The target is ribosome-binding factor A from a member of the unclassified Parcubacteria group, and the binder is a nanobody; residues are numbered sequentially along each chain shown.

Target sequence: MSERMLHVNERIQQVLAEVLSKEAEIPAEYFISVTKVNCAPNLRNAFVSVSIFPFAKAKEGLEYLNKHKRFIQGLFGEHINLKFTPVIEYRLDESEQTADEIYQIIDHL

Starting nanobody sequence: DVQLQESGGGLVQAGGSLRLSCAASGSISSLLWVGWWRQAPGKEREFVARILFNGGTFLADSVKGRFTISIDSAENTLALQMNRLKPEDTAVYYCFAINKREYWGQGTQVTVSS

Predicted starting complex, target first:
Amino acid sequence: MSERMLHVNERIQQVLAEVLSKEAEIPAEYFISVTKVNCAPNLRNAFVSVSIFPFAKAKEGLEYLNKHKRFIQGLFGEHINLKFTPVIEYRLDESEQTADEIYQIIDHL
Amino acid sequence: DVQLQESGGGLVQAGGSLRLSCAASGSISSLLWVGWWRQAPGKEREFVARILFNGGTFLADSVKGRFTISIDSAENTLALQMNRLKPEDTAVYYCFAINKREYWGQGTQVTVSS
Repeated sequence: MSERMLHVNERIQQVLAEVLSKEAEIPAEYFISVTKVNCAPNLRNAFVSVSIFPFAKAKEGLEYLNKHKRFIQGLFGEHINLKFTPVIEYRLDESEQTADEIYQIIDHL
Repeated sequence: DVQLQESGGGLVQAGGSLRLSCAASGSISSLLWVGWWRQAPGKEREFVARILFNGGTFLADSVKGRFTISIDSAENTLALQMNRLKPEDTAVYYCFAINKREYWGQGTQVTVSS
């Protein structure tokens, strides 16, 4: 990944995290963190991985984000200063659970 | 890793009060989100109240005005003051915290008799 794209991904992560925490009216029972951003080099689209707690409600929290996607996209666009405003695509980040599963497998080999 | 232990549950008559406490193994002020969930028999776990790292508090509509959530920094505990208890408040109450992971206590039973 180019140094430019690392900077773009970091900027998207910062702006989106602030929007989600301050302006997006996320229900108080969810805690949502932006964990990873992969923006296309043409700046048209970005995949955003989120952790949503508690895990038992993670799918409901993702459905909330998708239901309010246009509203959040508008807020994001007001704060991001890029040549294009990437369309955000949300995904759940389950990487910590997956890492734990791998360690358990390794311990039994 | 954070270990959470609840105390203060019990049996109380409707209209009464209880105070729940949750002790944490690490500094409770270092946690991003600390709060309470509850689960009645045959129902899903439901949100009760939480405090964010910045001190911002939020209570569910069903308990707003009756419950108060606070942190006791000197004792390193999270507290839930429950006043004007109703039979509908009968549940196991779980302390819950978020750092990089979610952490749950084992739960404390609250039973409100009519």

Everything said here about structure and binding is computed: these are a prediction model's presumably reasonable guesses, and nothing has been measured.

The first candidate carries the mutations K100I and E102N, and the binder is now predicted to bind the target far less readily. Both positions lie in CDR3, the third of the nanobody's binding loops. In the starting design, the binder's K100 only grazes the target's F53 and E96, while the binder's E102 does much more: it lies against the target's F53, P54 and F55, and its side chain hydrogen-bonds to the backbone of F55. With both mutations in place, the model no longer settles on a way to dock the two proteins, so the new contacts cannot be read. N102 is still polar but has lost the negative charge of E102, and I100 has lost a positive charge near an acidic residue; either loss may matter, and the pair cannot be separated. The starting design stays the best so far.

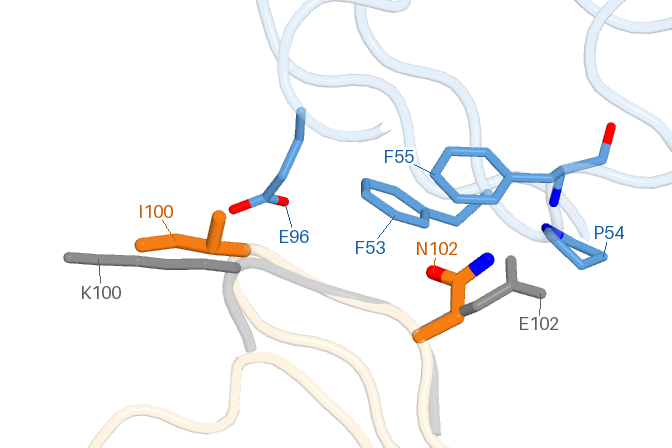
Close-up of K100I and E102N, with the old side chains in gray, the new ones in orange and the target's F53, P54, F55 and E96 in blue; the variant is laid onto the earlier design's pose. These views use one predicted model apiece and draw its polar contacts as dashes; the text follows the consensus of the predictions, so the two can differ.

The binder is next changed by W33I and E102I, starting again from the original design. What follows for binding, by prediction, is severe impairment. The binder's W33, in CDR1, rests on the target's F31, and E102 holds the contacts already described. Again no trustworthy docked arrangement comes out, so what I33 and I102 would touch is unknown. One plausible reason is that isoleucine at 102 has no polar group in its side chain and cannot replace the hydrogen bond to F55. The change at 33 may contribute too. This candidate is dropped.

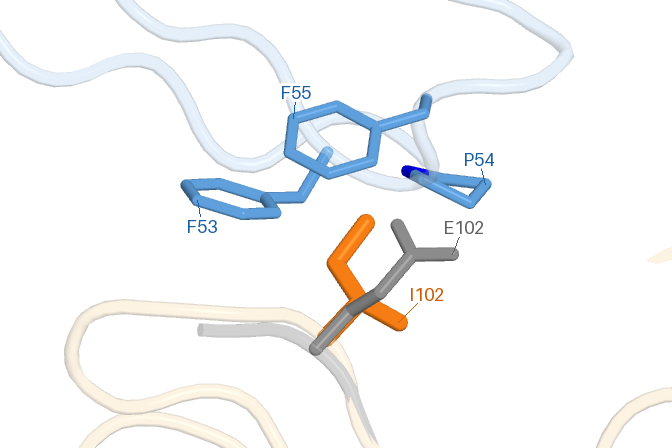
Close-up of W33I and E102I with the target's F53, P54 and F55, the variant laid onto the earlier design's pose.

All told, the W33M and I98V variant is predicted to bind the target more strongly. The binder's residue 33 keeps its place on the target's F31, now through methionine instead of tryptophan. In CDR3, V98 touches the target's F31 and F53 just as I98 did. The gains appear at binder residues that were not mutated: L52 now meets the target's F31, and F96 now meets the target's F53. A likely reading is that two smaller nonpolar side chains keep the greasy contact while letting their neighbors come closer. The two mutations arrive together, so neither can claim the improvement. This candidate becomes the best design so far, and M33 and V98 are carried forward.

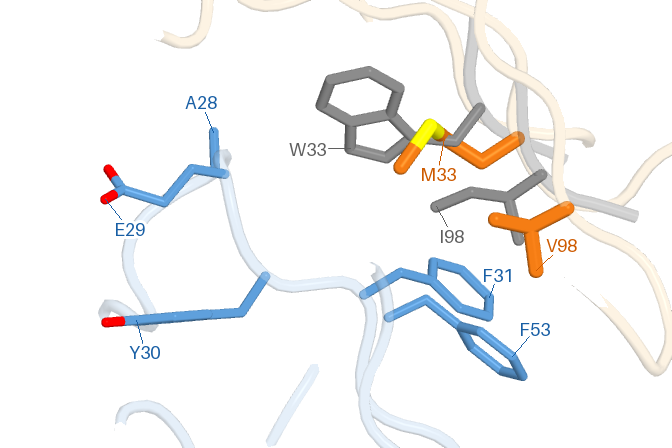
Close-up of W33M and I98V with the target's A28, E29, Y30, F31 and F53.

If F53S and K100G were made in this new best design, binding of the binder to the target would probably be untouched. The binder's own F53, in CDR2, has no lasting contact with the target, and neither does the serine that replaces it. At position 100, glycine grazes the target's F53 and E96 just as lysine did. Since neither residue had much contact to lose, a flat result is unsurprising. It also suggests that the light touch of K100 contributes little in this design, although two small effects could be canceling. The best design stays as it was, with F53 and K100 both in place.

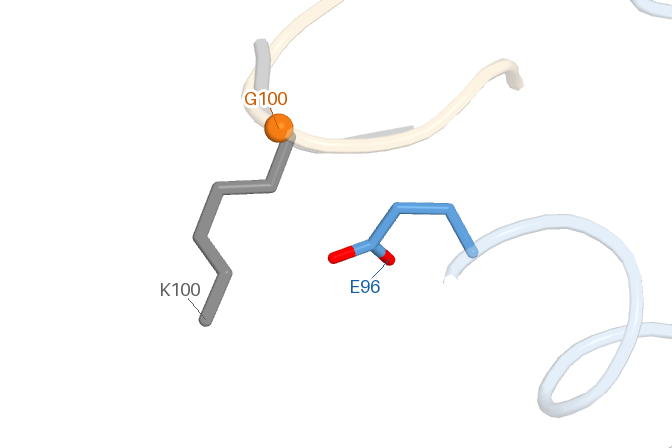
Close-up of K100G with the target's E96.

The next candidate carries F53S and F58A, both in CDR2, and the binder is now predicted to bind the target more readily. S53 again makes no lasting contact. At position 58, the phenylalanine lies against the target's A28, and the alanine that replaces it hardly reaches that residue. The contacts therefore do not explain the gain, since the only visible change is a loss. Perhaps the large aromatic ring was a poor fit beside so small a residue as A28. F53S made no predicted difference alongside K100G, which hints that F58A matters more here, but neither mutation has been tried alone. S53 and A58 both join the best design so far.

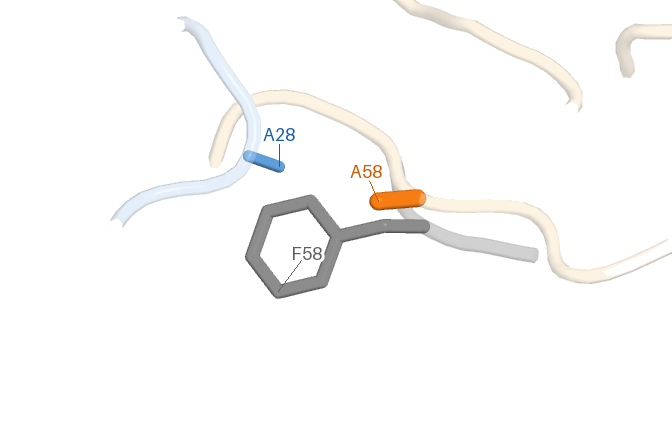
Close-up of F58A with the target's A28.

The binder is changed by R101V and E102W, neighbors in CDR3. What follows for binding is, in the prediction, severe impairment. In the best design so far, the binder's R101 lies against the target's D100 and forms a salt bridge with it, while E102 keeps its contacts with F53, P54 and F55 and its hydrogen bond to the backbone of F55. The variant gives no docked arrangement that can be relied on. Both charged side chains are gone, and tryptophan is also far bulkier than glutamate, so E102 may have been replaced by something that neither bonds nor fits in the same way. How much of the damage belongs to R101V is not resolved. The best design is unchanged.

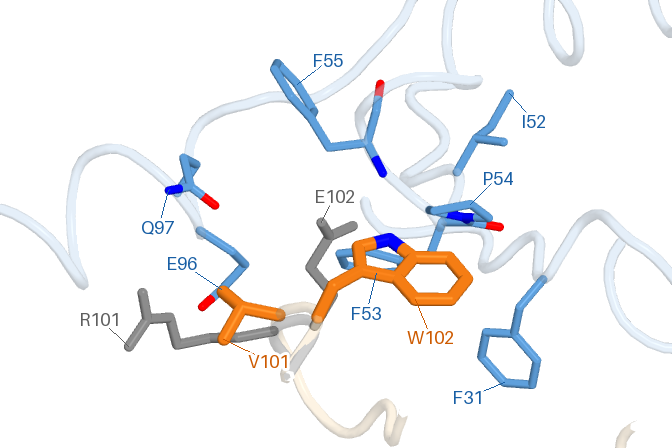
Close-up of R101V and E102W with the target's F31, I52, F53, P54, F55, E96 and Q97, the variant laid onto the earlier design's pose.

All told, the L32D and E102L variant is predicted to bind the target much more weakly. The binder's L32, in CDR1, sits against the target's F31, a contact between two nonpolar side chains. Aspartate would put a charge against that aromatic ring, while leucine at 102 would remove a charge where the target's F55 accepts a polar partner. The polarity is thus wrong at both places, a reasonable inference for the failure, though the model again finds no dependable pose that would show it. The candidate is set aside.

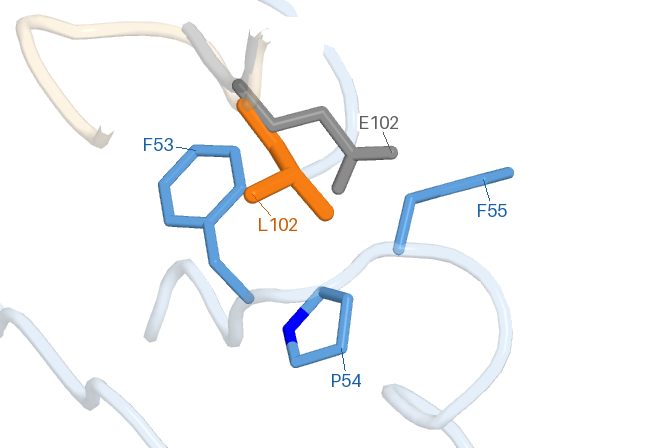
Close-up of E102L with the target's F53, P54 and F55, the variant laid onto the earlier design's pose.

If F96Y and V98I were made, binding of this binder to the target would probably be about the same. Both residues are in CDR3. The binder's F96 touches the target's F53 and P54; Y96 keeps P54 but loses F53. I98 reaches the target's F31 and F53, exactly as V98 does. Nearby, the binder's E102 gives up its contact with P54. These are conservative exchanges, one aromatic for another and one branched nonpolar side chain for another, which may be why so little changes overall. With no predicted gain, F96 and V98 stay.

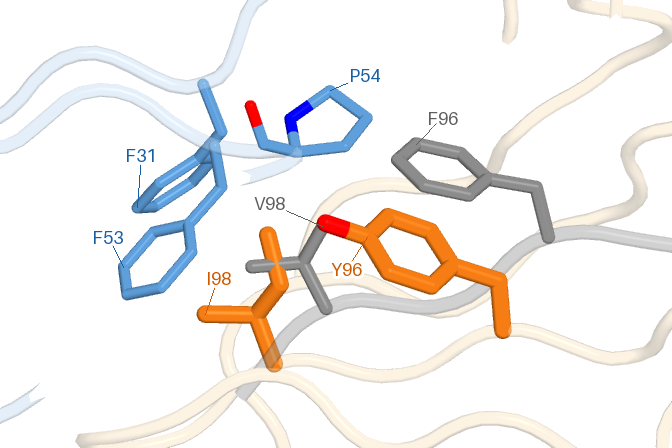
Close-up of F96Y and V98I with the target's F31, F53 and P54.

Mutated at L32F and R101S, the binder is now predicted to bind the target about as readily as before. F32 keeps the nonpolar contact with the target's F31. The change at 101 looks more drastic: the salt bridge between the binder's R101 and the target's D100 disappears, and S101 makes only slight contact with the target's F53, F55 and E96. That the prediction hardly moves suggests the salt bridge is worth less than it appears, perhaps because separating two charged groups from water has a cost of its own. A gain from L32F could also be masking a loss at 101. The best design is kept unaltered.

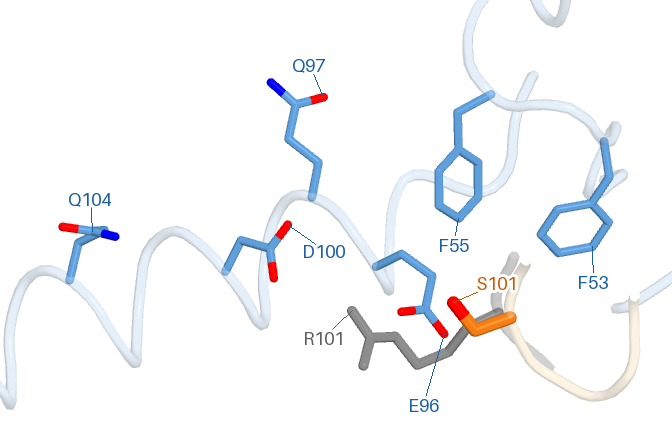
Close-up of R101S with the target's F53, F55, E96, Q97, D100 and Q104.

The binder is changed by A58Y and K100N. What follows for binding is a predicted impairment, plain but not among the largest. Y58 lies against the target's A28, where A58 hardly reached it, so this CDR2 position gains contact. N100 grazes the target's F53 and E96 much as K100 did. More contact and a worse prediction make an uncomfortable pair, and the contacts do not settle it. One inference is that a bulky aromatic side chain is unwelcome at 58, in keeping with the gain seen when F58A came in with F53S. A58 and K100 remain in the best design.

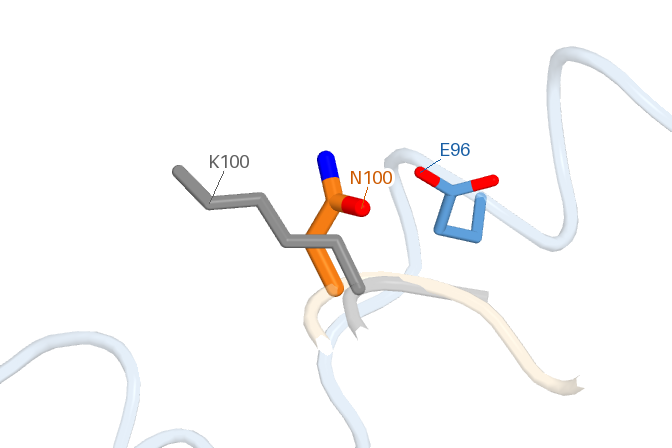
Close-up of K100N with the target's E96.

All told, the M33N and R50K variant is predicted to bind the target far more weakly. The binder's M33 rests on the target's F31, and R50, in CDR2, only brushes the target's A28. No reliable complex is predicted for the variant, so the fate of both contacts is hidden. Asparagine is polar where methionine offered a nonpolar surface to an aromatic ring, which may well be the costlier change. R50K keeps the positive charge and looks milder, but this candidate cannot clear it. Nothing is carried forward.

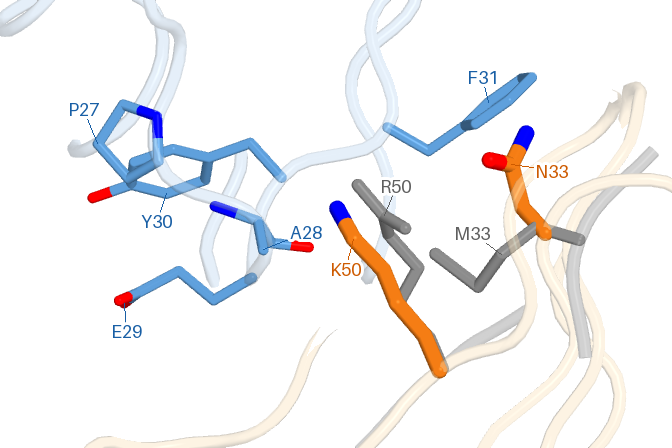
Close-up of M33N and R50K with the target's P27, A28, E29, Y30 and F31, the variant laid onto the earlier design's pose.

If V98T and R101Y were made, binding of this binder to the target would probably be compromised, to a clear but not extreme degree. T98 still touches the target's F53 but loses F31. Y101 gives up the salt bridge with the target's D100 and makes only a slight contact with F53. Threonine is close to valine in size but carries a hydroxyl group, which is less at home between two aromatic rings. That is a likely part of the cost, with the share due to Y101 left open. The best design so far still has V98 and R101.

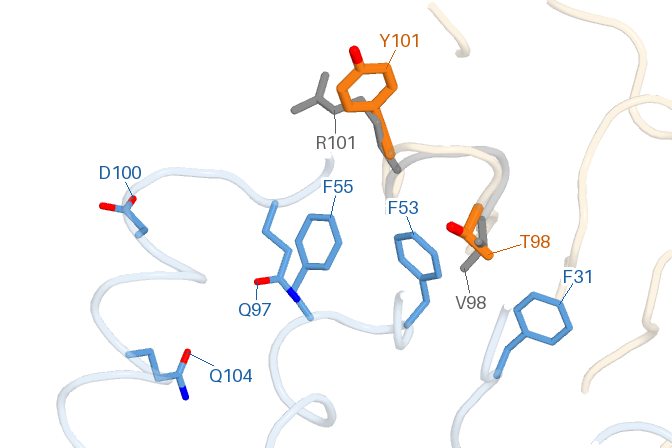
Close-up of V98T and R101Y with the target's F31, F53, F55, Q97, D100 and Q104.

The next candidate brings R101L and E102D together, and the binder is now predicted to bind the target more readily. L101 loses the salt bridge to the target's D100 but lies across E96, Q97 and D100 on the target's helix. D102 keeps an acid in place, still touches F53 and P54, and still hydrogen-bonds to the backbone of F55, though its contact with the F55 side of the surface is otherwise reduced. Elsewhere, the side chain of the binder's R50 now hydrogen-bonds to the backbone of the target's A28, while V98 loses its contact with F31. The broader nonpolar contact of L101 may more than repay the lost salt bridge, but the credit is shared with E102D. Both mutations are carried forward in a new best design.

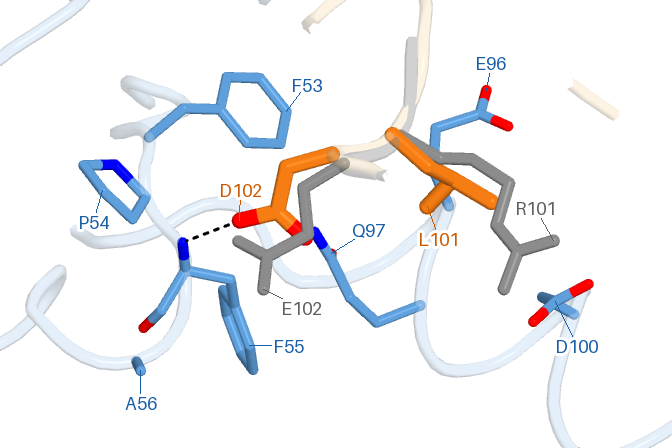
Close-up of R101L and E102D with the target's F53, P54, F55, A56, E96, Q97 and D100.

The binder is changed by M33A and L101G. What follows for binding is, by prediction, severe impairment. A33 no longer has a lasting contact with the target, where M33 lay on F31. G101 leaves the target's E96, Q97 and D100 and only grazes F53. The binder's R50 loses its hydrogen bond to the backbone of A28, F96 loses the target's F53, and K100 loses E96; regaining contact between V98 and F31 does not make up for this. Both new residues are probably too small to cover the surface their predecessors covered. M33 and L101 stay.

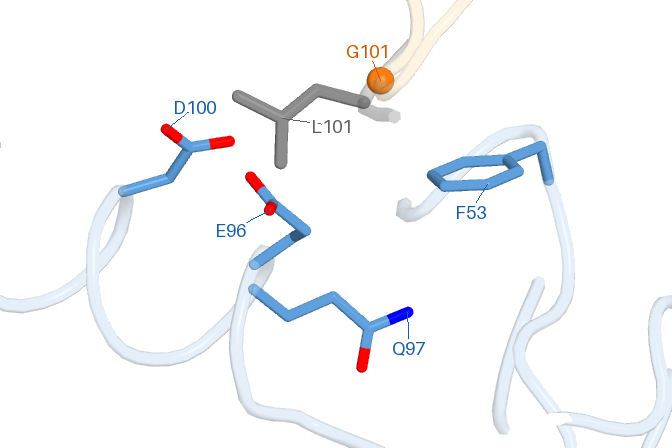
Close-up of L101G with the target's F53, E96, Q97 and D100.

All told, the R50G and D102E variant is predicted to bind the target far more weakly. In the best design so far, the binder's R50 and D102 each hydrogen-bond through the side chain to the target's backbone, at A28 and F55 respectively. Glycine has no side chain with which to replace the first bond. E102 restores the residue of the starting design, which was tolerated there, so R50G is a natural suspect. Still, the surroundings of 102 have changed since then, and without a dependable pose the question stays open. The best design is not altered.

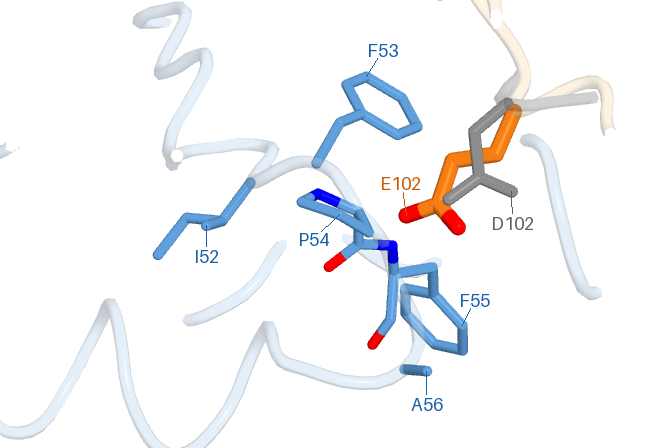
Close-up of D102E with the target's I52, F53, P54, F55 and A56, the variant laid onto the earlier design's pose.

If R50L and D102T were made, binding of this binder to the target would probably be badly compromised. L50 has neither the charge nor the hydrogen-bonding ability of R50. T102 can still form a hydrogen bond but has no negative charge, as was true of N102 in the very first candidate. No trustworthy arrangement of the complex is predicted here, so it remains an inference that losing polar partners for the target's A28 and F55 does the harm. R50 and D102 are retained.

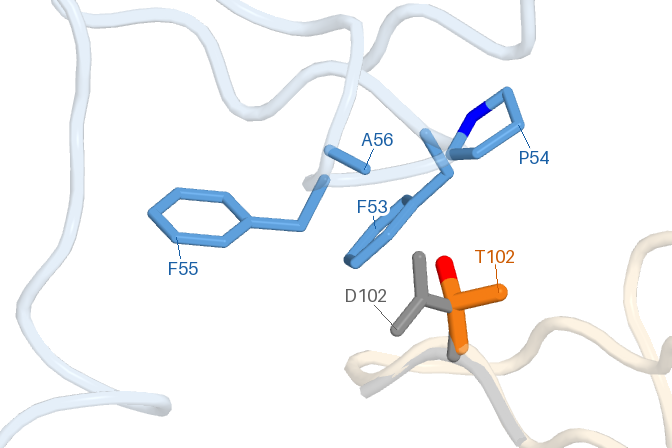
Close-up of D102T with the target's F53, P54, F55 and A56, the variant laid onto the earlier design's pose.

With V98A and L101H, the binder is now predicted to bind the target far less readily. A98 still touches the target's F53, but H101 only skims E96, where L101 covered E96, Q97 and D100. The rest of the loop moves its contacts: D102 gains F55 and a hydrogen bond to the backbone of A56 but leaves F53, F96 also loses F53, and K100 loses E96. Histidine is more polar than leucine and alanine smaller than valine, so the loop has probably lost nonpolar contact at both places. The candidate goes no further.

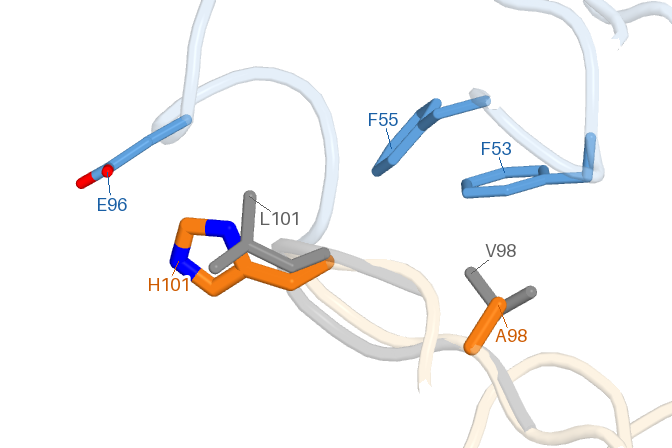
Close-up of V98A and L101H with the target's F53, F55 and E96, the old binder laid onto the new pose.

The binder is changed by R50K and L101Y. What follows for binding is a large predicted impairment. K50 does well on paper: it still hydrogen-bonds to the backbone of the target's A28, adds a bond to the backbone of Y30, and lies against A28. Y101, by contrast, keeps only Q97 of the three helix residues that L101 touched, and the contacts of F96 with the target's F53 and of K100 with E96 are lost. The likelier source of trouble is therefore Y101, whose larger, partly polar side chain seems to suit the helix less well, though R50K is not cleared. The best design keeps R50 and L101.

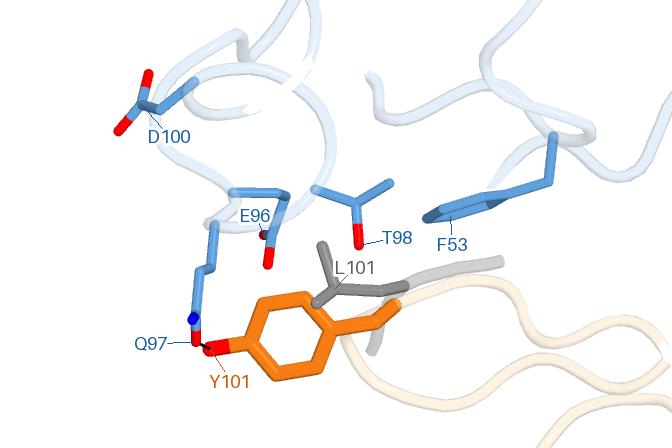
Close-up of L101Y with the target's F53, E96, Q97, T98 and D100.

All told, the L32M and A58D variant is predicted to bind the target much more weakly. M32 stays on the target's F31, and D58 gains contact with A28, yet the whole binder shifts in its predicted pose. F96 loses the target's F53, and L101 loses Q97. A58D brings a negative charge close to A28, whose neighbor in the target's sequence is the acidic E29, so repulsion is a possible cause. L32M changes less in character, but its share is unknown. The best design stands.

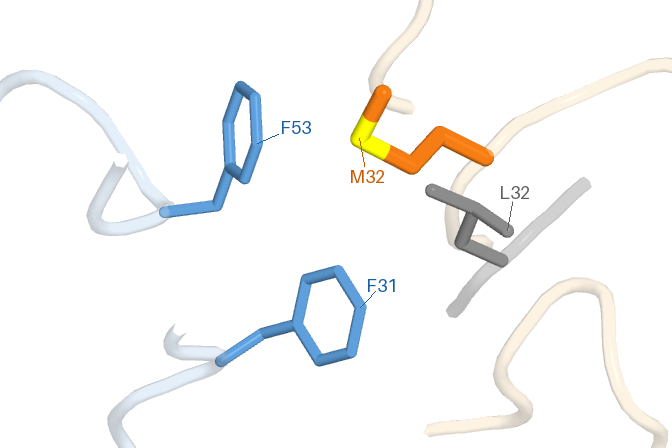
Close-up of L32M with the target's F31 and F53.

The overall best design is thus the one that gained R101L and E102D, on top of W33M, I98V, F53S and F58A. It is predicted to bind far better than the starting nanobody, and its modelled interface is a confident one.

Final nanobody sequence: DVQLQESGGGLVQAGGSLRLSCAASGSISSLLMVGWWRQAPGKEREFVARILSNGGTALADSVKGRFTISIDSAENTLALQMNRLKPEDTAVYYCFAVNKLDYWGQGTQVTVSS

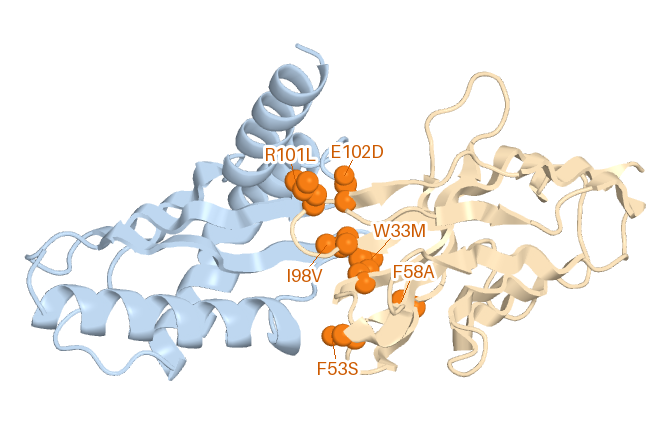
The whole final complex, with the target in pale blue, the binder in pale orange and the side chains that differ from the start shown as orange spheres.

What this target wants, as far as the predictions favor anything, is a nonpolar surface bordered by a few well-placed polar groups. The target's F31 and F53 call for nonpolar partners. At binder position 32, leucine serves and phenylalanine seems tolerated; aspartate appears in a failed candidate. At 33, methionine is favored, while isoleucine, asparagine and alanine all appear in poor candidates, each with a second mutation. At 98, valine or isoleucine fits, and threonine and alanine accompany losses. At 96, an aromatic side chain suits the target's F53 and P54, with tyrosine about as good as phenylalanine.

Position 102 asks for an acid that can hydrogen-bond to the backbone of the target's F55. Asparagine, threonine, isoleucine, leucine and tryptophan there all coincide with large predicted losses. Aspartate is the choice in the final design; glutamate served earlier but fails later beside R50G, so its standing is uncertain. At 101, leucine lying along the target's E96, Q97 and D100 is favored over the arginine salt bridge, and glycine, histidine and tyrosine are poor replacements in the company they kept.

Position 50 is best left as arginine, which reaches the backbone of the target's A28, although lysine was never tested alone. Position 58 favors a small side chain: tyrosine and aspartate both gain contact with A28 and still do worse, a reminder that more contact is not always better. At 100, lysine sits suitably near the acidic E96, but glycine cost nothing in an earlier design, so the need for it is unproven.

The binder's W37, F47, L52 and W104 also line the final interface and were never varied, so keeping them is the cautious course. The binder's E44 lies near the target's E60, a pairing of like charges that is also untested. Above all, the predictions favor avoiding polar or charged groups against F31, loss of the acid at 102, and bulk or negative charge beside A28.